# Designing a minibinder for a Clostridium phage tail assembly chaperone

The starting design is a 93-residue helical minibinder that lies against its target, a phage tail assembly chaperone from Clostridium, mainly along its third helix. All structures and outcomes here are computed predictions, not measurements.

Target sequence (possibly one domain of the protein): MTNALDLLLGNEELLQKPSKEFIVRRLSRGDVEFKLTLEAVTMNQFKHIQQMCTDKRGTVDAIGVQVMLLTYGVREFNNKLAENKDKLQDTFTKLGVANSEGLVQKVLLPGEISTIASEITDLSGFGG

Starting binder: GVPEIRAQLREFERLAKQVEQIDDAEERSRQRVILHKEKLRFIKRSIADLEANGDPDDPADVAMLSLAKQMRVATKLVIIAYKMLYEDAKAAS

Predicted complex (target, then binder):
Amino acid sequence: MTNALDLLLGNEELLQKPSKEFIVRRLSRGDVEFKLTLEAVTMNQFKHIQQMCTDKRGTVDAIGVQVMLLTYGVREFNNKLAENKDKLQDTFTKLGVANSEGLVQKVLLPGEISTIASEITDLSGFGG
Amino acid sequence: GVPEIRAQLREFERLAKQVEQIDDAEERSRQRVILHKEKLRFIKRSIADLEANGDPDDPADVAMLSLAKQMRVATKLVIIAYKMLYEDAKAAS
Repeated sequence: MTNALDLLLGNEELLQKPSKEFIVRRLSRGDVEFKLTLEAVTMNQFKHIQQMCTDKRGTVDAIGVQVMLLTYGVREFNNKLAENKDKLQDTFTKLGVANSEGLVQKVLLPGEISTIASEITDLSGFGG
Repeated sequence: GVPEIRAQLREFERLAKQVEQIDDAEERSRQRVILHKEKLRFIKRSIADLEANGDPDDPADVAMLSLAKQMRVATKLVIIAYKMLYEDAKAAS
């Protein structure tokens, strides 16, 4: 085994972000699961979230952080992914929301947002 | 119990307001991190107490446990964000 960078370049699957499936039981119906794909967020994404959710006095909006975390960490709600743009725009229009942050808050209960945010945090390795 | 947990959470709100009155940006940022870490420890103890001693048929105990679990997540994320702000303030001083 050579050095750590040689190992990484020889095994590029190590660069894929951790992910997992999450089923929102309240929104599932019998034979159809309301399934979300959770992914880790990057440090740059979290810095952006922190900057957007911090007022000019330095106070952090905890609810806003959770909501924005879902907009990056839930693949189906992430409007930065090219494959999602048309579907999300149609969904925004039909549900009367302006963006993914509005969609998250319209679709999910506060406890569901909190639980999913915790799962994304764990996938991202925060604190450890 | 629930009333004691609510009282302590209000005390953390009061302390947060005092921290926001600190003029020095670096010190204010440092104290925000400390305070929220203390709050997280309290929330974790409260969850453990409610899980061990709470009545699952009492709506007040069930509601407080649910709220405390949501607050745990929010507080962990806020600590991470305030640590980033503290490091920025240290670098600027």

On helix 3, binder Q70 and V73 rest near target S114, while L77, I80 and M84 surround target F46. Binder V78, A81, Y82 and L85 face the region around target Q50, T54, V60 and A62. From helices 1 and 2, binder E20 and R32 reach a target loop at R57 and G58.

Mutations are always in the binder. Each mutant is built on and compared with the working design, the best one so far.

## 1. S29N

Q: Binder S29, on helix 2, has no steady contact with the target. Would you expect S29N to destabilise the modelled complex?

A: No, its predicted stability stays about the same. N29 also makes no lasting contact, which probably explains the indifference, although binder R32 gains a hydrogen bond to the backbone of target G58. The mutation is not kept.

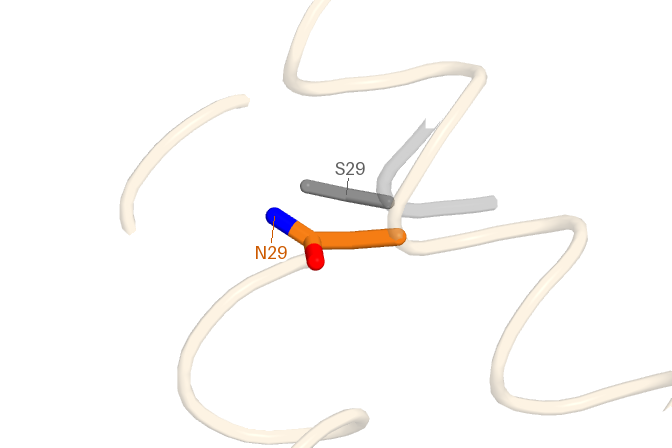
S29N, with no target residue near enough to draw; close-ups show the old side chain in gray, the new one in orange and target residues in blue. Only one of the repeated predictions is pictured each time, with dashes for its possible hydrogen bonds; the text counts only contacts that most of the models share.

## 2. R32Y

Q: Binder R32, on helix 2, rests against target G58. Does R32Y leave predicted binding unchanged?

A: No, predicted binding goes up sharply. Y32 hydrogen-bonds to target T59, and binder R28 gains a hydrogen bond to the backbone of target R57. Tyrosine's rigid ring and polar tip may hold this loop better than a flexible, charged arginine. R32Y joins the working design.

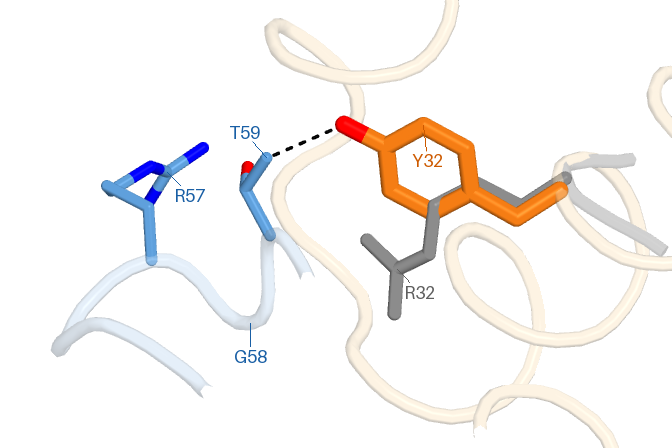
R32Y beside target R57, G58 and T59.

## 3. R28Y

Q: Binder R28, on helix 2, hydrogen-bonds to the backbone of target R57, close to that residue's own positive charge. Should I expect R28Y to boost predicted binding?

A: No, expect a steep decline. The mutant cannot be placed on the target with confidence. Arginine's long reach to the backbone may be worth more than relief from the like charge. R28 stays.

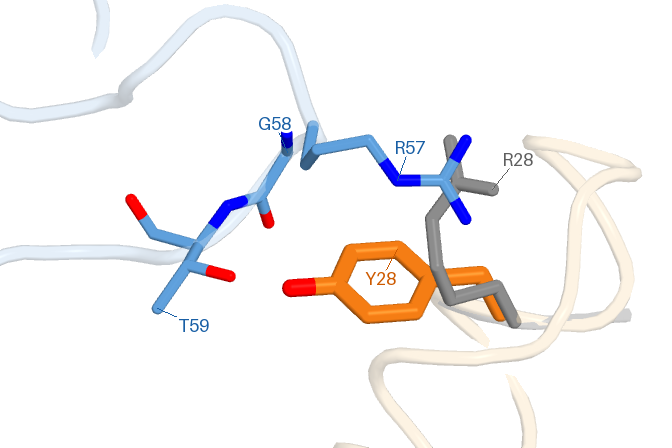
R28Y, overlaid on the working design's pose, with target R57, G58 and T59.

## 4. A81L

Q: Binder A81, on helix 3, sits against target Q50 and V60. I'm worried A81L might wreck predicted binding. Should I be?

A: Yes, binding is predicted to worsen greatly. L81 reaches target F46 and V65 as well as Q50 and V60, but binder M84 loses touch with target M43. The larger side chain probably crowds a tight spot and shifts the helix, so extra contacts need not mean a better fit. A81 stays.

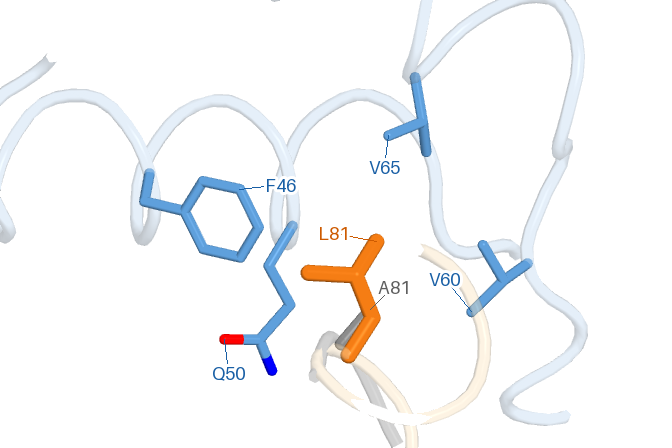
A81L among target F46, Q50, V60 and V65.

## 5. I80L

Q: Binder I80, on helix 3, lies against target F46 and F126. Is the I80L variant predicted to bind less well than the working design?

A: No, it is expected to bind about as well. L80 meets the same phenylalanines, and binder A81 now touches target F46 too. These aromatic rings seem content with either nonpolar side chain of this size. The mutation is not carried forward.

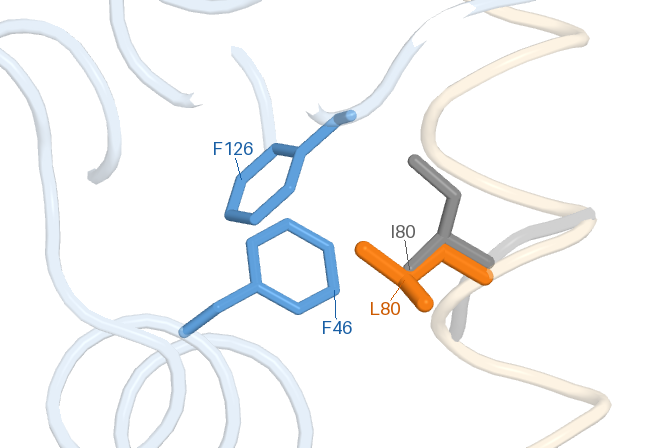
I80L next to target F46 and F126.

## 6. L85K

Q: Binder L85, on helix 3, nestles against target Q50 and T54. Would you expect L85K to destabilise the modelled complex?

A: Yes, the complex is predicted to be much less stable, and no reliable binding arrangement emerges. Although these target residues are polar, leucine probably covers their carbon-rich parts, where a lysine's charge would be costly to bury. L85 stays.

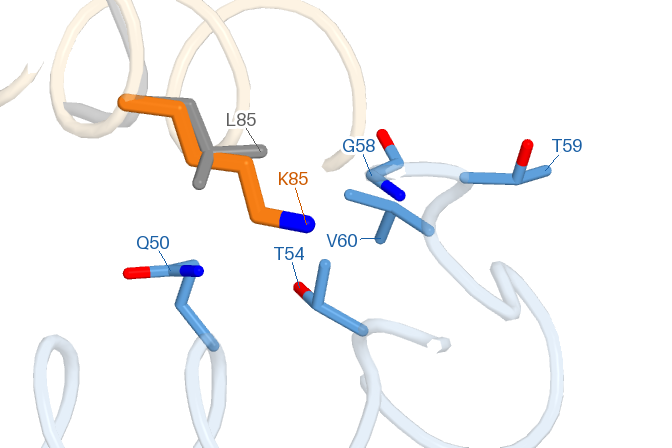
L85K, overlaid on the working design's pose, with target Q50, T54, G58, T59 and V60.

## 7. L77A/A81N

Q: On helix 3, binder L77 contacts target F46, V65, L69 and T121, and binder A81 contacts target Q50 and V60. Does L77A/A81N leave predicted binding unchanged?

A: No, predicted binding goes down heavily, and the binder's position becomes uncertain. Alanine may leave a hollow in a hydrophobic patch, while asparagine may force a polar group into a tight space. Their separate effects are unknown, and neither is kept.

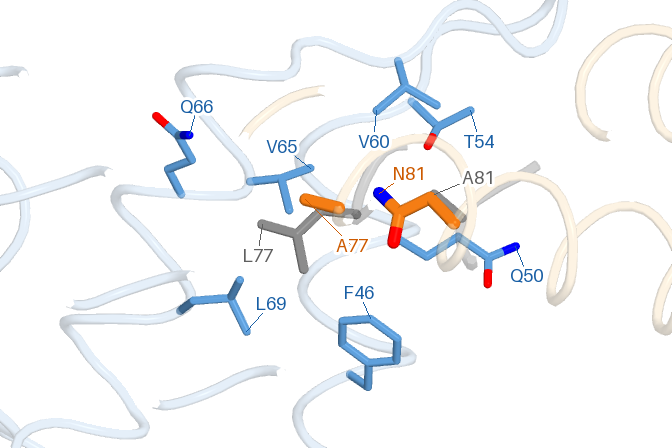
L77A/A81N with target F46, Q50, T54, V60, V65, Q66 and L69.

## 8. E20R/M71A

Q: Binder E20, on helix 1, has a backbone hydrogen bond with target R57, while binder M71, on helix 3, makes no steady target contact. Should I expect E20R/M71A to boost predicted binding?

A: Yes, a boost is predicted. R20 keeps the backbone bond, forms a salt bridge with target D55, hydrogen-bonds to target T59 and lies along target R57 despite their like charges. Binder Y32 and V78 also settle against target T59 and V60, respectively. A71 stays clear of the target. The arginine's contacts offer a plausible explanation, but neither mutation is tested alone. Both join R32Y in the working design.

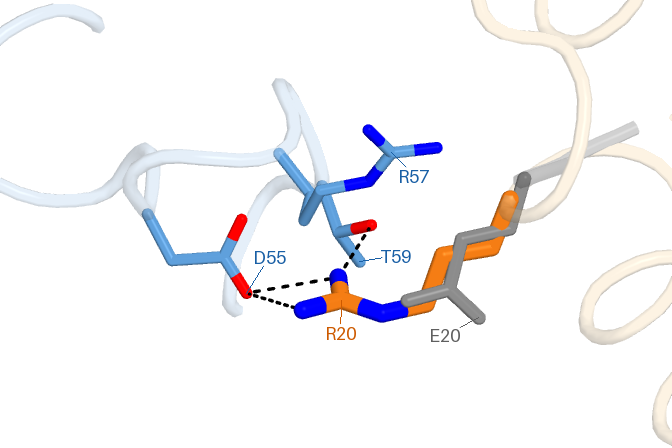
E20R beside target D55, R57 and T59.

## 9. Y82K

Q: Binder Y82, on helix 3, covers target T59 and V60 and hydrogen-bonds to the V60 backbone. I'm worried Y82K might wreck predicted binding. Should I be?

A: Yes, binding is predicted to become far weaker, with no dependable placement on the target. Lysine probably cannot replace a broad ring that both packs against the loop and presents a hydroxyl to its backbone. Y82 stays.

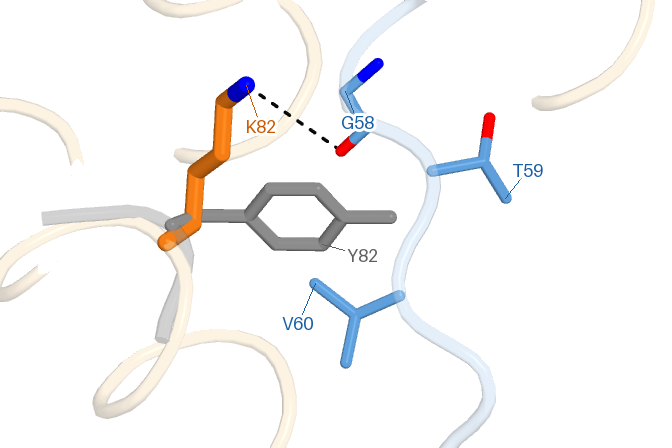
Y82K near target G58, T59 and V60.

## 10. Q70N/L85F

Q: On helix 3, binder Q70 touches target G111 and S114, and binder L85 touches target Q50 and T54. Is Q70N/L85F predicted to bind less well than the working design?

A: Yes, it is expected to bind less well. N70 hydrogen-bonds to target S114 but no longer reaches G111. F85 keeps target T54 and trades Q50 for G58. Some packing is gained elsewhere, but binder D23 loses its salt bridge with target R57. The bulky ring may displace the loop, though either mutation could be responsible. Both are dropped.

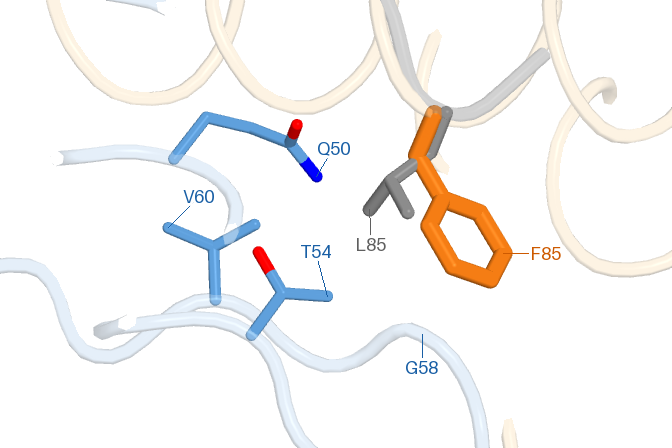
L85F with target Q50, T54, G58 and V60.

## 11. Q70S/Y82M

Q: Binder Q70 meets target G111 and S114, while binder Y82 lies over target T59 and V60 and bonds to the V60 backbone. Would you expect Q70S/Y82M to destabilise the modelled complex?

A: Yes, a large loss of stability is predicted. S70 only grazes target S114. M82 still touches target V60 but loses the hydrogen bond and T59, and binder Y32 stops packing against T59 too. New contacts with target R57 and G58 apparently do not compensate. The result fits a need for tyrosine at 82, although Q70S may contribute. Neither mutation is kept.

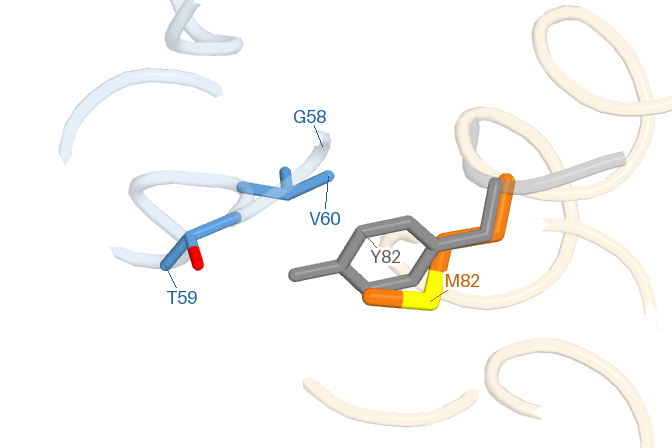
Y82M near target G58, T59 and V60.

## 12. R20E/Y32M

Q: Binder R20 engages target D55, R57 and T59, and binder Y32 packs against and hydrogen-bonds to T59. Does R20E/Y32M leave predicted binding unchanged?

A: No, predicted binding goes down. E20 merely brushes target R57 and T59, and M32 has no steady contact. Binder I22 loses a backbone hydrogen bond with target R57, while binder V78 and Y82 lose packing against target V60 and T59, respectively. A looser hold on the loop is the likely cause, but the blame cannot be divided. R20 and Y32 stay.

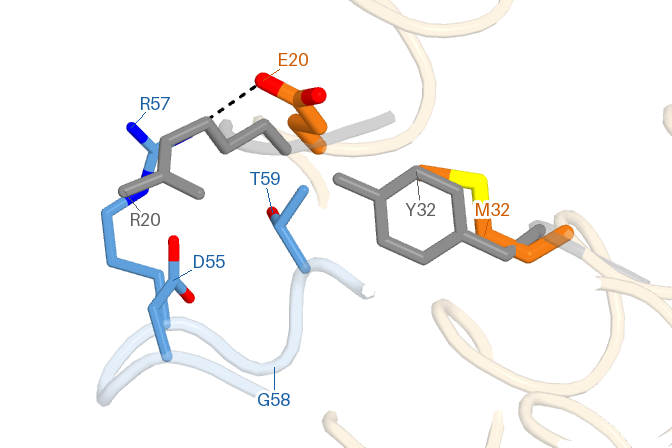
R20E/Y32M with target D55, R57, G58 and T59.

## 13. V73T

Q: Binder V73, on helix 3, now rests on target A117 and S118. Should I expect V73T to boost predicted binding?

A: No, expect essentially no change. T73 keeps the same partners, and binder L77 picks up target T121. Threonine has nearly valine's shape, and this partly polar surface appears to tolerate its hydroxyl. The working design keeps V73.

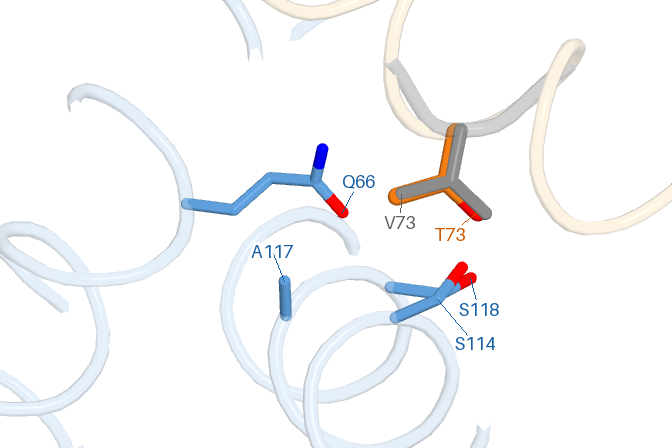
V73T with target Q66, S114, A117 and S118.

## 14. Y32L/Q70D

Q: Binder Y32 holds target T59 through packing and a hydrogen bond, and binder Q70 touches target G111 and S114. I'm worried Y32L/Q70D might wreck predicted binding. Should I be?

A: Yes, binding is predicted to suffer badly. D70 hydrogen-bonds to target S114, but L32 gives up T59 and only skims target G58. Binder R20 loses its salt bridge with target D55 and its packing against R57, while binder Y82 gains contacts with target G58. Removing Y32 may unsettle the loop's network, though Q70D could also matter. Both are dropped.

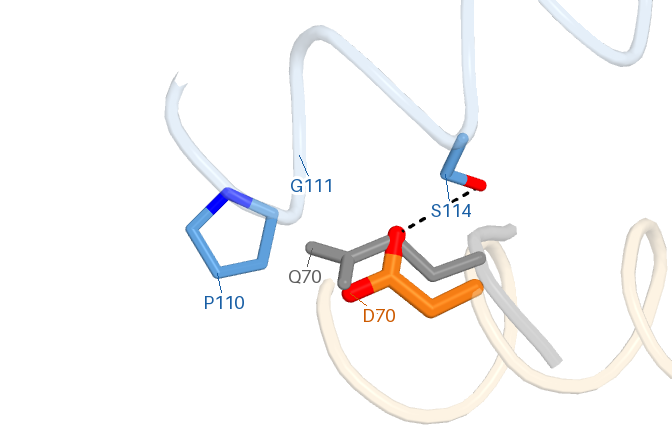
Q70D near target P110, G111 and S114.

## 15. Q70E

Q: Binder Q70 sits against target G111 and S114. Is the Q70E variant predicted to bind less well than the working design?

A: No, it is expected to do about as well. E70 keeps target S114 but not G111, and binder L77 gains target T121. This end of the interface seems to accept a negative charge on a side chain of glutamine's length. The mutation is not adopted.

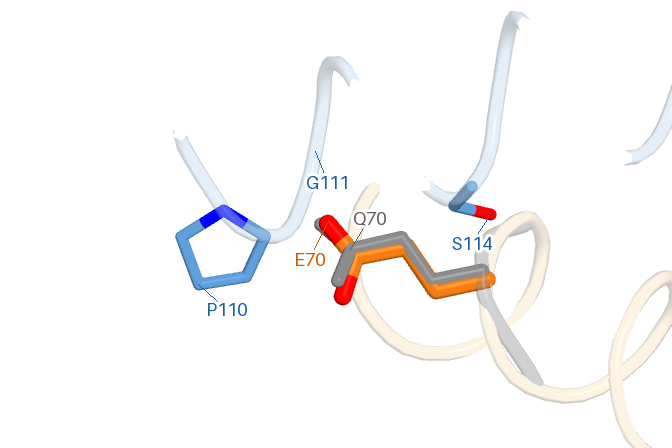
Q70E near target P110, G111 and S114.

## 16. L77N

Q: Binder L77 fits against target F46, V65 and L69. Would you expect L77N to destabilise the modelled complex?

A: Yes, the complex is predicted to be less stable. N77 makes only glancing contact with those residues and with target Q66 and T121. A polar amide is probably a poor match for this hydrophobic patch, even though its outline resembles leucine's. L77 stays.

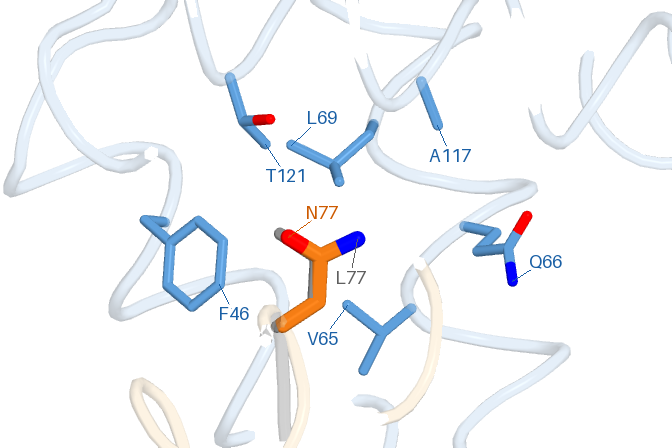
L77N among target F46, V65, Q66, L69, A117 and T121.

## 17. Y32L/V78T

Q: Binder Y32 packs against and bonds to target T59, while binder V78, on helix 3, touches target V60 and A62. Does Y32L/V78T leave predicted binding unchanged?

A: No, predicted binding falls a long way. L32 hardly reaches target R57 and G58, and T78 keeps V60 but loses A62. Binder Y82 gains target G58, but the salt bridge from binder R20 to target D55 and the hydrogen bond from binder R28 to target R57 both disappear. The resemblance to mutant 14 casts suspicion on Y32L without clearing V78T. Neither is kept.

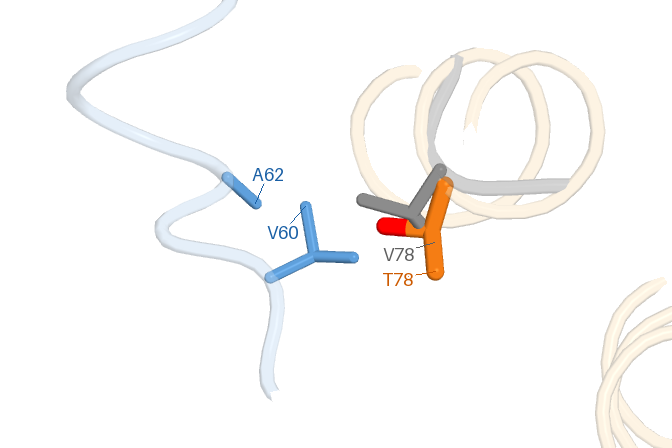
V78T beside target V60 and A62.

## 18. A81L/D88E

Q: On helix 3, binder A81 touches target Q50 and V60, and binder D88 forms a salt bridge with target K47. Should I expect A81L/D88E to boost predicted binding?

A: No, expect a decline. E88 keeps the salt bridge and adds a hydrogen bond to target Q50. L81 again extends to target F46 and V65, while binder M84 loses target M43 and binder V73 loses target A117. Crowding by leucine is the likely cause, as in mutant 4. The drop is smaller here, but the working design has changed too, so D88E cannot be credited. Both are dropped.

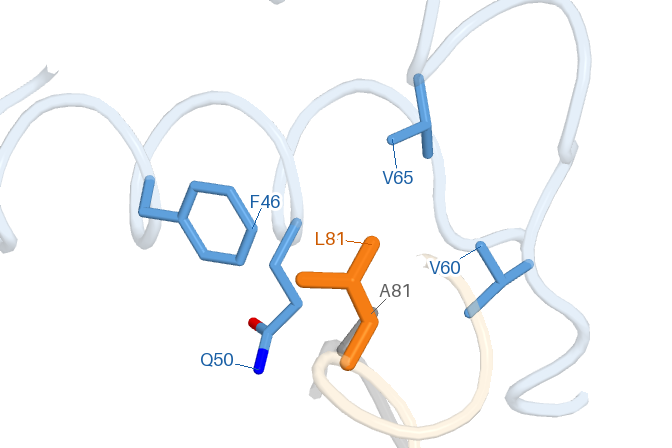
A81L among target F46, Q50, V60 and V65.

## 19. R28Y/K76A

Q: Binder R28 hydrogen-bonds to the backbone of target R57, and binder K76, on helix 3, only brushes target G128. I'm worried R28Y/K76A might wreck predicted binding. Should I be?

A: Yes, a severe loss of binding is predicted, and the mutant finds no convincing position on the target. R28Y alone does the same in mutant 3, so it probably suffices here, leaving the effect of K76A unknown. Neither is kept.

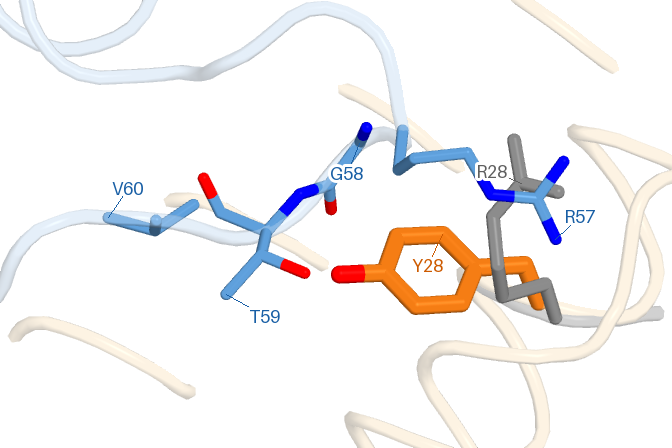
R28Y, overlaid on the working design's pose, with target R57, G58, T59 and V60.

## The final design

The best design overall is mutant 8, which carries E20R/R32Y/M71A. It is predicted to bind far better than the starting design, and its interface is modelled with confidence.

Final binder: GVPEIRAQLREFERLAKQVRQIDDAEERSRQYVILHKEKLRFIKRSIADLEANGDPDDPADVAMLSLAKQARVATKLVIIAYKMLYEDAKAAS

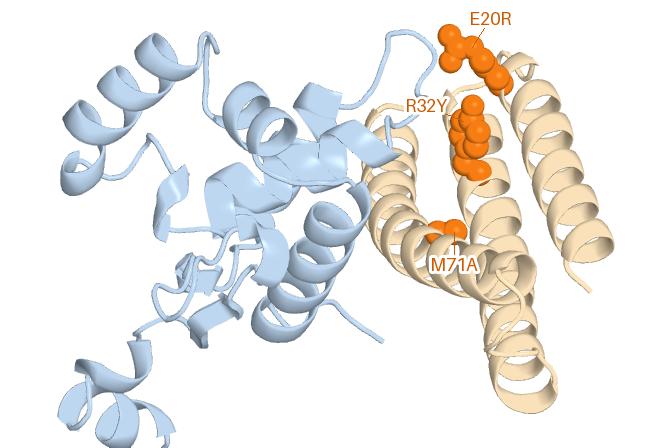
The final complex, with the target in pale blue, the binder in pale orange and side chains that differ from the start as orange spheres.

## What this target wants from a binder

The predictions favor a firm hold on the target loop from D55 to V60. Binder Y32, the only improvement isolated, and Y82 each offer it a ring and a hydrogen bond. Arginine at binder 28 reaches the loop's backbone, and arginine at binder 20 pairs with target D55, though its benefit is not separated from M71A. Binder I22 and D23 add contacts with target R57.

Along helix 3, the predictions favor nonpolar side chains of the right size: leucine at 77 and 85, isoleucine or leucine at 80, and a small alanine at 81. Binder V78, M84 and D88, the last paired with target K47, complete this face, but none is tested alone. There is more freedom at binder 70 (glutamine or glutamate), 73 (valine or threonine) and 29 (serine or asparagine).

The predictions argue against leucine's bulk at 81, a polar amide at 77, lysine at 82 or 85, and tyrosine at 28. Every mutant that gives up Y32 also fares worse, though always alongside another mutation. Neither added contacts nor the removal of a nearby like charge is enough to ensure better predicted binding.